User: The target is a STAS domain-containing protein from Micromonosporaceae.

Target sequence: MRSSVLEVSTSPDGSVVIHPHGSVGPDRAVELQQLIVHTVRRVRPLRLIVDLADVHDLDPINLGSVAAACDLGDDHQVAVFLDNPNGSLARRLTAAGVPTQRVRVQ

Starting nanobody, numbered sequentially along the chain: QVQLQESGGGLVQAGGSLRLSCTTSGFTSSIKTLSWFRQAPGEEREFVGRINTGSGSTRYADSVKGRFTISRDNAKNTFYLQMNSLKTEDTAVYYCAALAKDDPSSYWGQGTQVTVSS

Backbone model:
């Protein structure tokens, strides 16, 4: 287990939370994408939260997957939120097309 | 107070039909989605179907597509799950759950038992 582990939990309110740690590099890209897709298409929780509070940086592939989760959620009626990005990540997510209302400070 | 109440569960033979109701009350903002989940003994709760109340679009789990239909009666603040061609594997407690537009919390009903006998 390395410091960039992708933690997943289910909260009592039925939300699924993906909680990456550290700098999420290309070696995690397939795992992260598969986790997002599985959650949105198969599990279909009321809410998917990607909690970025402990993420220093996302490489462009992982940033793209996180940004694309919002559109995928819309297609499957899963509310997707991106929580607690640092200022740099928030700007990059917005530049990637994520609407500001999906980026939250919790 | 926000409340969701399921009703309409019961015992039915395989191949039969049953309609569940979810009556909603106490919401200060509009409901964004209304979902049905189910849980069989010893199993995790699983998604059954969802309606987006704005567009009216519905989505269903593969296991129930073509057999189950979600509908709404706005005048009665009630959502329905019509279950046709029931199978014994549909036996579960069925829950409705709502996501409100401006409320970060989700709301769940208490559940209604559906038992499908062979």
């Amino acid at each position: 287990m390395r410091s960039s582990v992708l933690e997943v939990s289910t909260s009592p309110d039925g939300s699924v939370v993906i909680h990456p740690h550290g700098s999420v590099g290309p070696d995690r890209a397939v795992e992260l994408q598969q986790l997002i897709v599985h959650t949105v298409r198969r599990v279909r929780p009321l809410r998917l939260i990607v909690d970025l509070a402990d993420v220093h940086d996302l490489d462009p592939i992982n940033l793209g997957s996180v940004a694309a989760a919002c559109d995928l959620g819309d297609d499957h009626q899963v509310a997707v939120f991106l929580d607690n990005p640092n200022g740099s990540l928030a700007r990059r997510l917005t530049a990637a097309g994520v609407p500001t209302q999906r980026v939250r400070v919790q | 107070q926000v409340q969701l109440q399921e009703s309409g569960g019961g015992l039915v033979q395989a191949g039969g039909s049953l309609r569940l109701s979810c009556t909603t009350s106490g919401f200060t903002s509009s409901i964004k989605t209304l979902s049905w989940f189910r849980q069989a003994p010893g199993e995790e709760r699983e998604f059954v179907g969802r309606i987006n109340t704005g567009s009216g679009s519905t989505r269903y789990a593969d296991s129930v597509k073509g057999r189950f239909t979600i509908s709404r009666d706005n005048a009665k603040n009630t959502f329905y799950l019509q279950m046709n061609s029931l199978k014994t594997e549909d036996t579960a407690v069925y829950y409705c759950a709502a996501l409100a537009k401006d409320d970060p919390s989700s709301y769940w009903g208490q559940g209604t038992q559906v038992t499908v006998s062979s």

Reply: All structures and outcomes here are computational predictions, not experimental measurements.

User: What does the binder mutation S57D do in the first trial?

Reply: It is inferior by the score, so the starting design remains the reference. S57, in CDR2, hydrogen-bonds through its backbone to target Q77. With aspartate there, the binder cannot be placed reliably, which leaves the cause unclear.

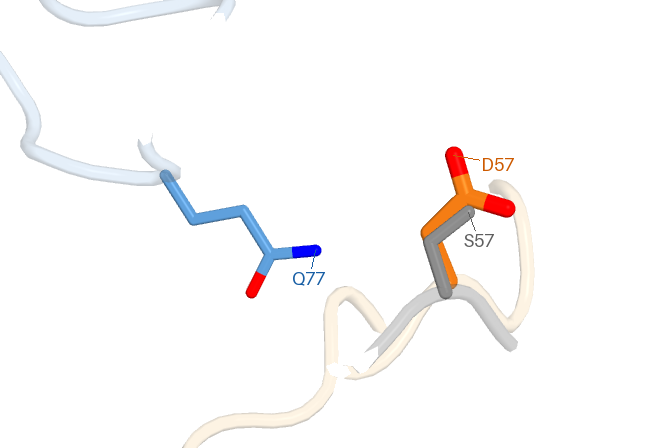
S57D near target Q77, with the old side chain gray, the new one orange and target residues blue. These views use one predicted model apiece and draw its polar contacts as dashes; only those that persist from model to model count as bonds in the text.

User: How about R59D, also in CDR2?

Reply: R59D is far superior by the score and becomes the reference. The arginine hydrogen-bonds to the backbone of target D75 and rests against Q77, whereas the aspartate forms a salt bridge with target R44. Nearby, binder N52 gains a hydrogen bond to target Q77 as binder S57 loses its own. The gain probably reflects an acid complementing this positively charged part of the target.

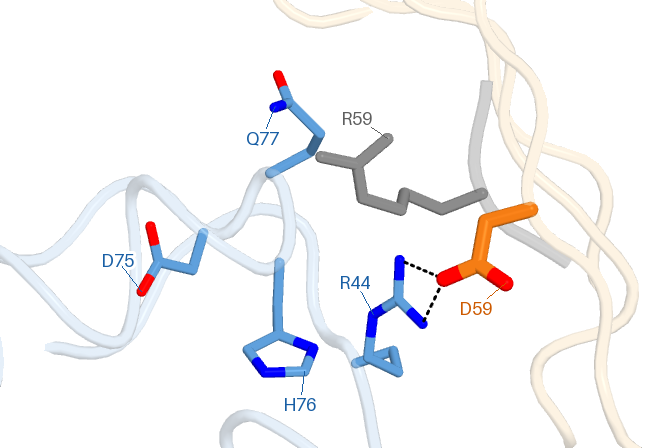
R59D with target R44, D75, H76 and Q77.

User: With D59 in place, what happens with S106D?

Reply: The result is far inferior by the score. S106, in CDR3, hydrogen-bonds to the backbone of target D13, a loop residue. The mutant has no dependable pose, so repulsion between the new aspartate and D13 is only a plausible explanation.

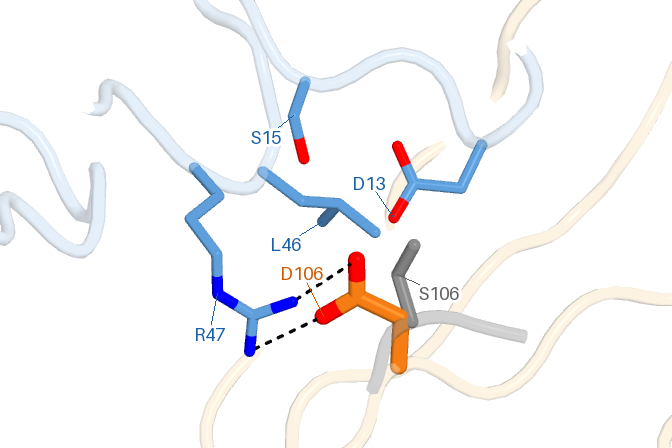
S106D with target D13, S15, L46 and R47.

User: And R50S?

Reply: By the score, it is far inferior to the reference. R50 reaches from CDR2 to hydrogen-bond with the target backbone at R44, P45 and Q77, and it also lies against Q77. Serine is presumably too short to do this, and the predicted binding mode becomes uncertain. Those bonds seem to outweigh the cost of holding arginine near the positive charge of target R44.

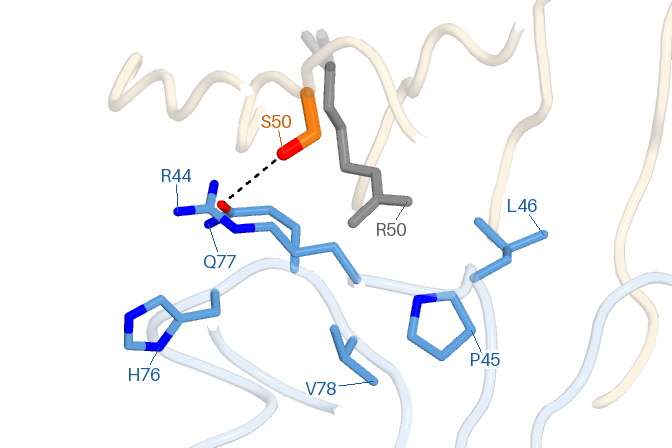
R50S with target R44, P45, L46, H76, Q77 and V78.

User: What comes of N52R?

Reply: This trial is far inferior by the score. In the reference, N52 of CDR2 sits against target Q77 and hydrogen-bonds to it. Arginine may be too long for that spot, though no trustworthy arrangement emerges to show a clash.

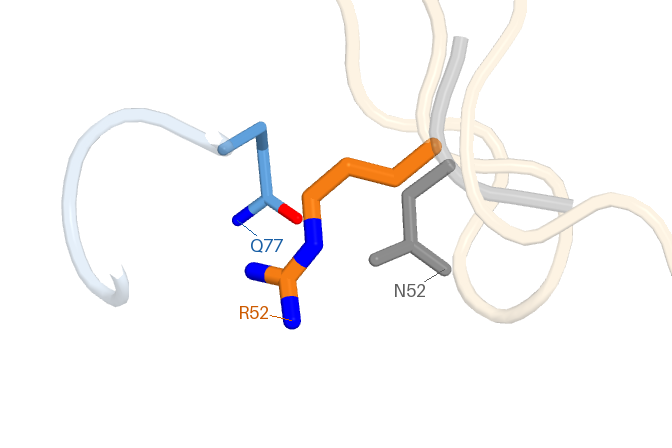
N52R beside target Q77.

User: How does L99D fare in CDR3?

Reply: It is inferior by the score, so leucine stays. L99 only grazes target L46, R47 and A79, while aspartate makes a salt bridge with R47. Elsewhere, binder T33 comes to rest on target Q77, but binder S106 loses its hydrogen bond to the target D13 backbone. The new bridge may not repay that loss and the cost of bringing a charge beside nonpolar residues.

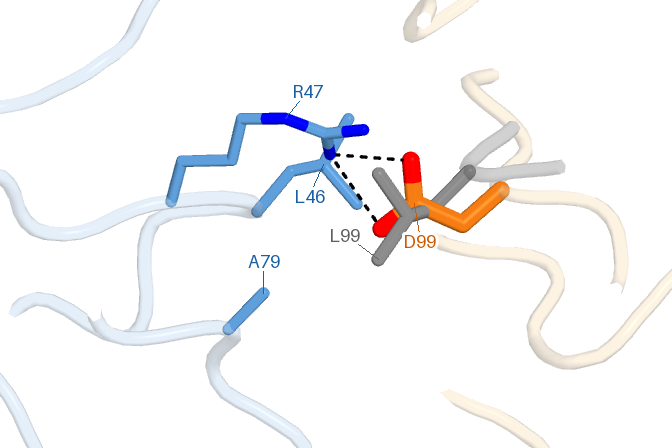
L99D with target L46, R47 and A79.

User: What about its neighbor, A100G?

Reply: A100G proves far superior by the score and joins R59D in the reference. Neither alanine nor glycine keeps a consistent contact with the target, so the contacts do not explain the result. Glycine allows backbone angles that alanine disfavors and might help CDR3 settle, but that is conjecture.

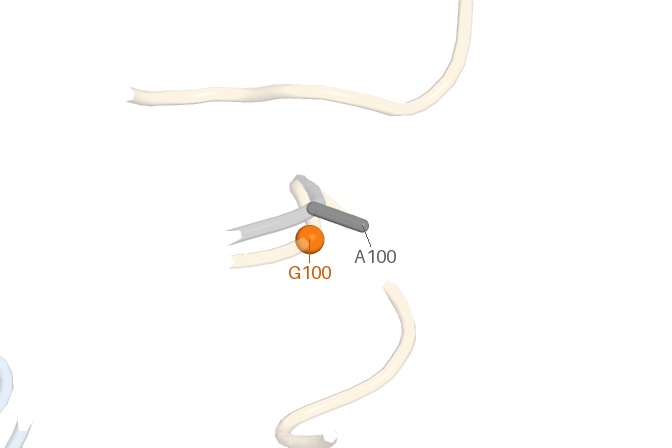
A100G, with no target residue close enough to be drawn.

User: Where does S105M come out?

Reply: It comes out inferior by the score. Serine and methionine alike merely brush target R47 from CDR3. The larger side chain finds no added packing, and the contacts offer no clear reason for the decline.

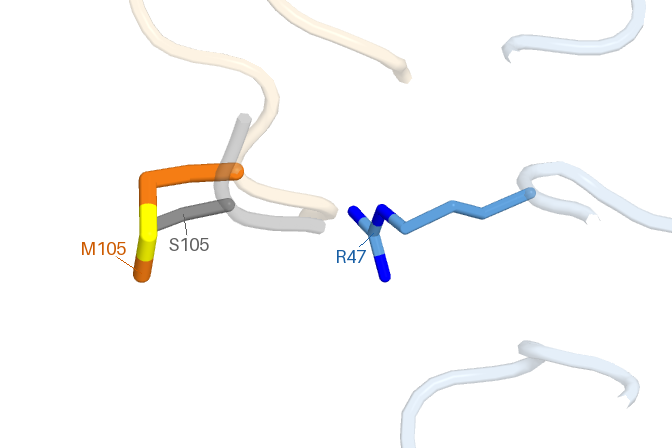
S105M beside target R47.

User: What does S106D do now that the reference carries G100?

Reply: Once again it is far inferior by the score. In this reference, S106 hydrogen-bonds to target R47 as well as to the target D13 backbone. Aspartate leaves the binder without a reliable placement, so it is poorly tolerated in either background.

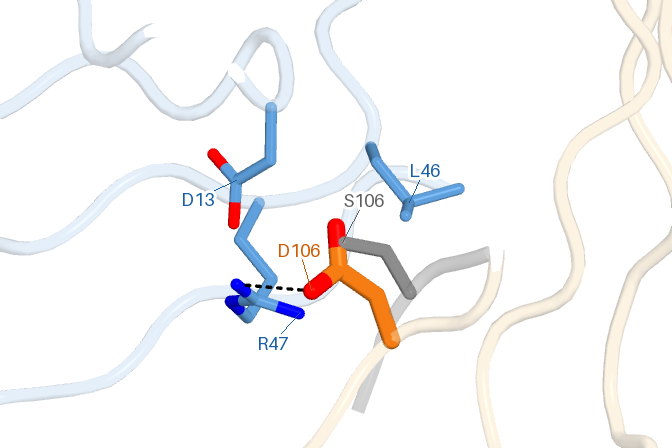
S106D with target D13, L46 and R47.

User: And the longer acid, S106E?

Reply: Glutamate is also far inferior by the score. It forms a salt bridge with target R47, hydrogen-bonds to S15 and lies against L46 and R47. However, it gives up serine's bond to the target D13 backbone and brings its negative charge close to that aspartate. These costs apparently exceed the value of the new contacts.

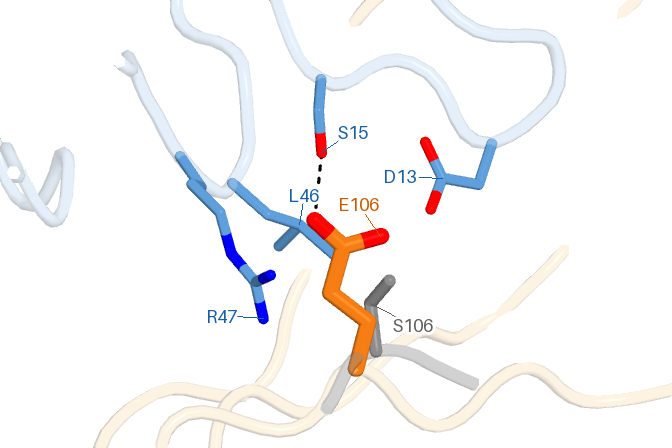
S106E with target D13, S15, L46 and R47.

User: Back in CDR2, how does R50F compare?

Reply: It ranks far inferior by the score. An aromatic ring offers bulk but cannot replace arginine's hydrogen bonds to the target backbone at R44, P45 and Q77, and no convincing pose results. Taken with R50S, this suggests that the position needs both reach and hydrogen-bond donors.

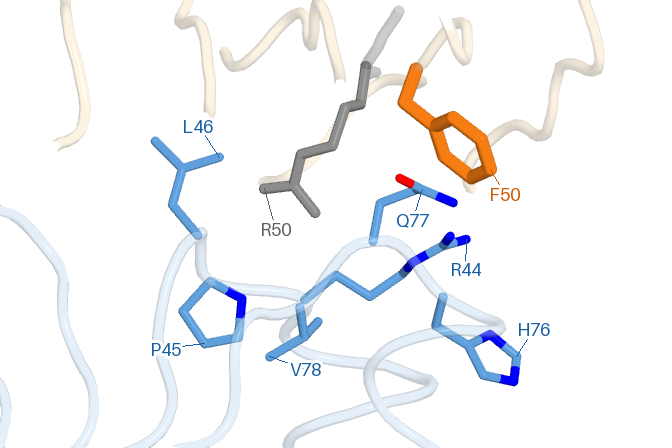
R50F with target R44, P45, L46, H76, Q77 and V78.

User: What is the effect of P104E in CDR3?

Reply: P104E is superior by the score and is carried forward. Like proline, glutamate makes a backbone hydrogen bond to target R47 and leans on target F81, and it adds a salt bridge with target R104. Binder D103 gains a backbone hydrogen bond to target R47 and packing against A79, while binder R50 gains a bond to the target H76 backbone. The benefit could come from the bridge, from these surrounding adjustments, or from both.

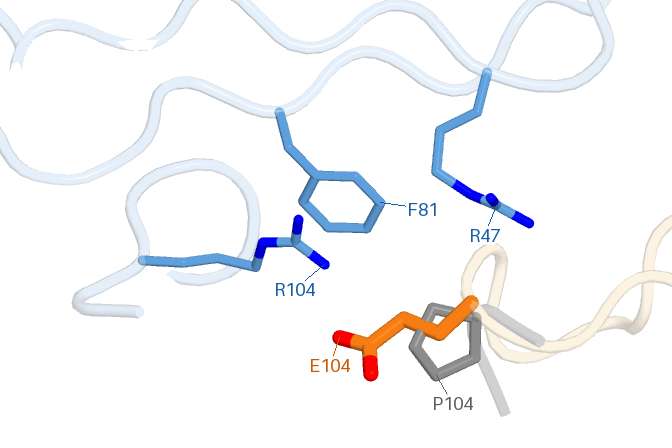
P104E with target R47, F81 and R104.

User: What if E104R reverses that charge on the binder?

Reply: The two are about level by the score, and the reference keeps E104. Arginine preserves the backbone bond to target R47 and the packing against F81, but it puts a like charge near target R104 in place of the salt bridge. That bridge therefore seems unlikely to be the main reason glutamate outperforms proline.

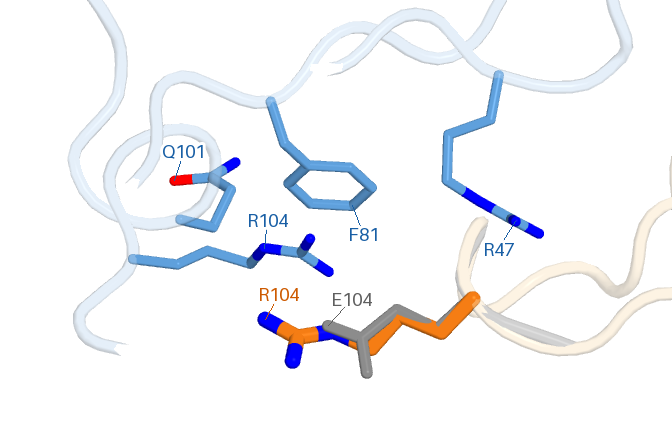
E104R with target R47, F81, Q101 and R104.

User: And removing the side chain with E104G?

Reply: That is inferior by the score. Glycine retains the backbone bond to target R47 but loses the F81 packing. Also gone are the bond from binder R50 to target H76, the backbone bond from binder D103 to target R47, and the contact of binder L99 with target L46. In exchange, L99 meets target A79 and binder R45 bonds to the target P12 backbone. Across these variants, a long side chain of either charge seems to support the loop better than proline or glycine.

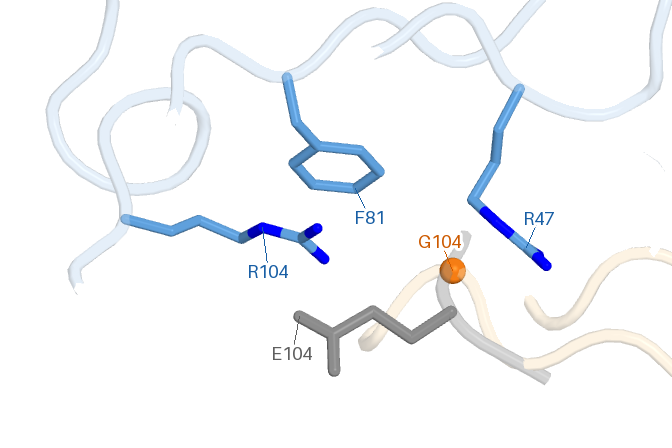
E104G with target R47, F81 and R104.

User: How does S106H turn out?

Reply: Histidine is inferior by the score, so serine stays. It still hydrogen-bonds to target R47, but it only rests against target D13 instead of bonding to its backbone. No replacement tried here is seen to keep that bond, which suggests that a small hydroxyl side chain fits the site particularly well.

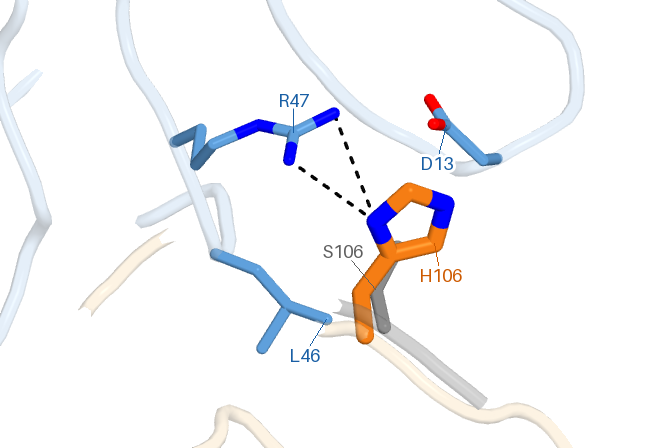
S106H with target D13, L46 and R47.

User: What does D103L do in CDR3?

Reply: It leaves the design essentially unchanged by the score and is not adopted. Leucine keeps the backbone bond to target R47 and the packing against A79 and F81. The salt bridge with target R102 disappears, as does the bond from binder R50 to target H76, but binder K32 no longer sits near the like charge of R102. These changes may offset one another, or each may matter little.

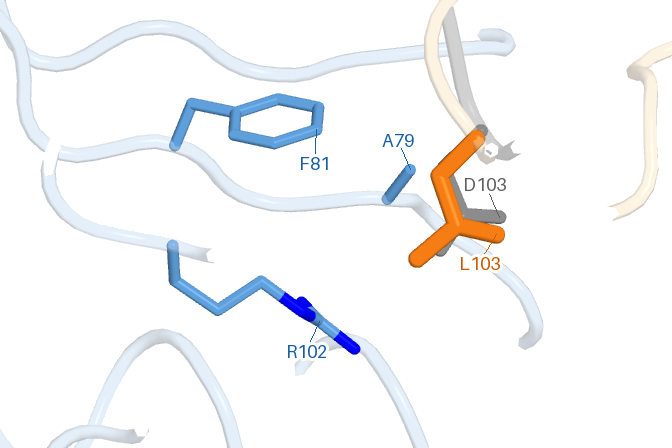
D103L with target A79, F81 and R102.

User: And D103R?

Reply: By the score it roughly ties with the reference, which retains D103. Arginine holds the same contacts with target R47, A79 and F81, forms a salt bridge with target D74, and lies against R102 despite their like charges. As with leucine, binder R50 loses its bond to target H76, and binder K32 is no longer close to target R102. The backbone bond and packing shared by all three residues appear to matter more than charge.

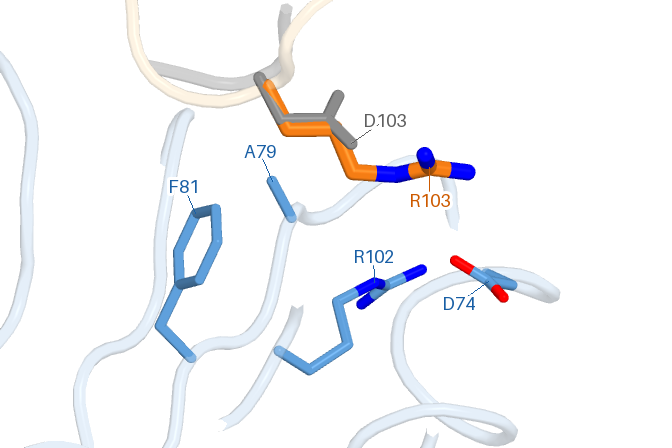
D103R with target D74, A79, F81 and R102.

User: Which design is best overall?

Reply: R59D+A100G+P104E, which is far superior to the start by the score and has a confidently predicted interface.

Its sequence: QVQLQESGGGLVQAGGSLRLSCTTSGFTSSIKTLSWFRQAPGEEREFVGRINTGSGSTDYADSVKGRFTISRDNAKNTFYLQMNSLKTEDTAVYYCAALGKDDESSYWGQGTQVTVSS

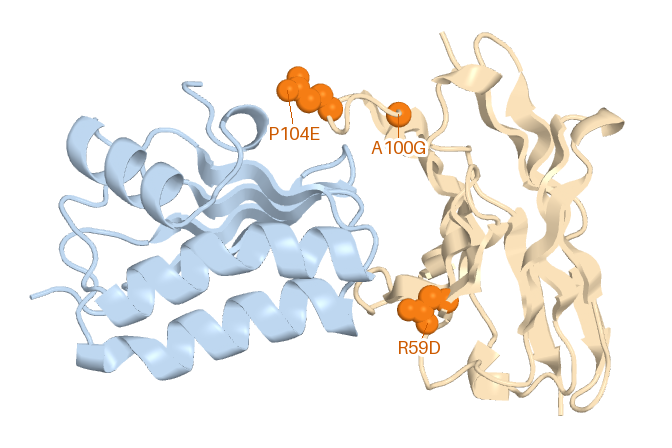
The whole final complex, with the target pale blue, the binder pale orange and the side chains that differ from the start as orange spheres.

User: What does this target want from a binder?

Reply: In CDR2, the predictions favor R50 for hydrogen bonding to the target backbone around R44 and Q77, a compact amide at 52 for target Q77, and an acid at 59 facing target R44. In CDR3, they favor glycine at 100, a long side chain at 104 against target F81, and serine at 106 for the target D13 backbone and R47. Binder positions 103 and 104 engage target R47 through their backbones and accept either charge.

Binder F37, A97, L99 and W108 provide nonpolar packing around target L46, although only L99 is varied in these trials. The predictions argue against replacing binder R50 or S106, against arginine at 52 or methionine at 105, and against aspartate at 57 or 99. An added salt bridge is no assurance of stronger predicted binding, especially when it costs a hydrogen bond to the target backbone.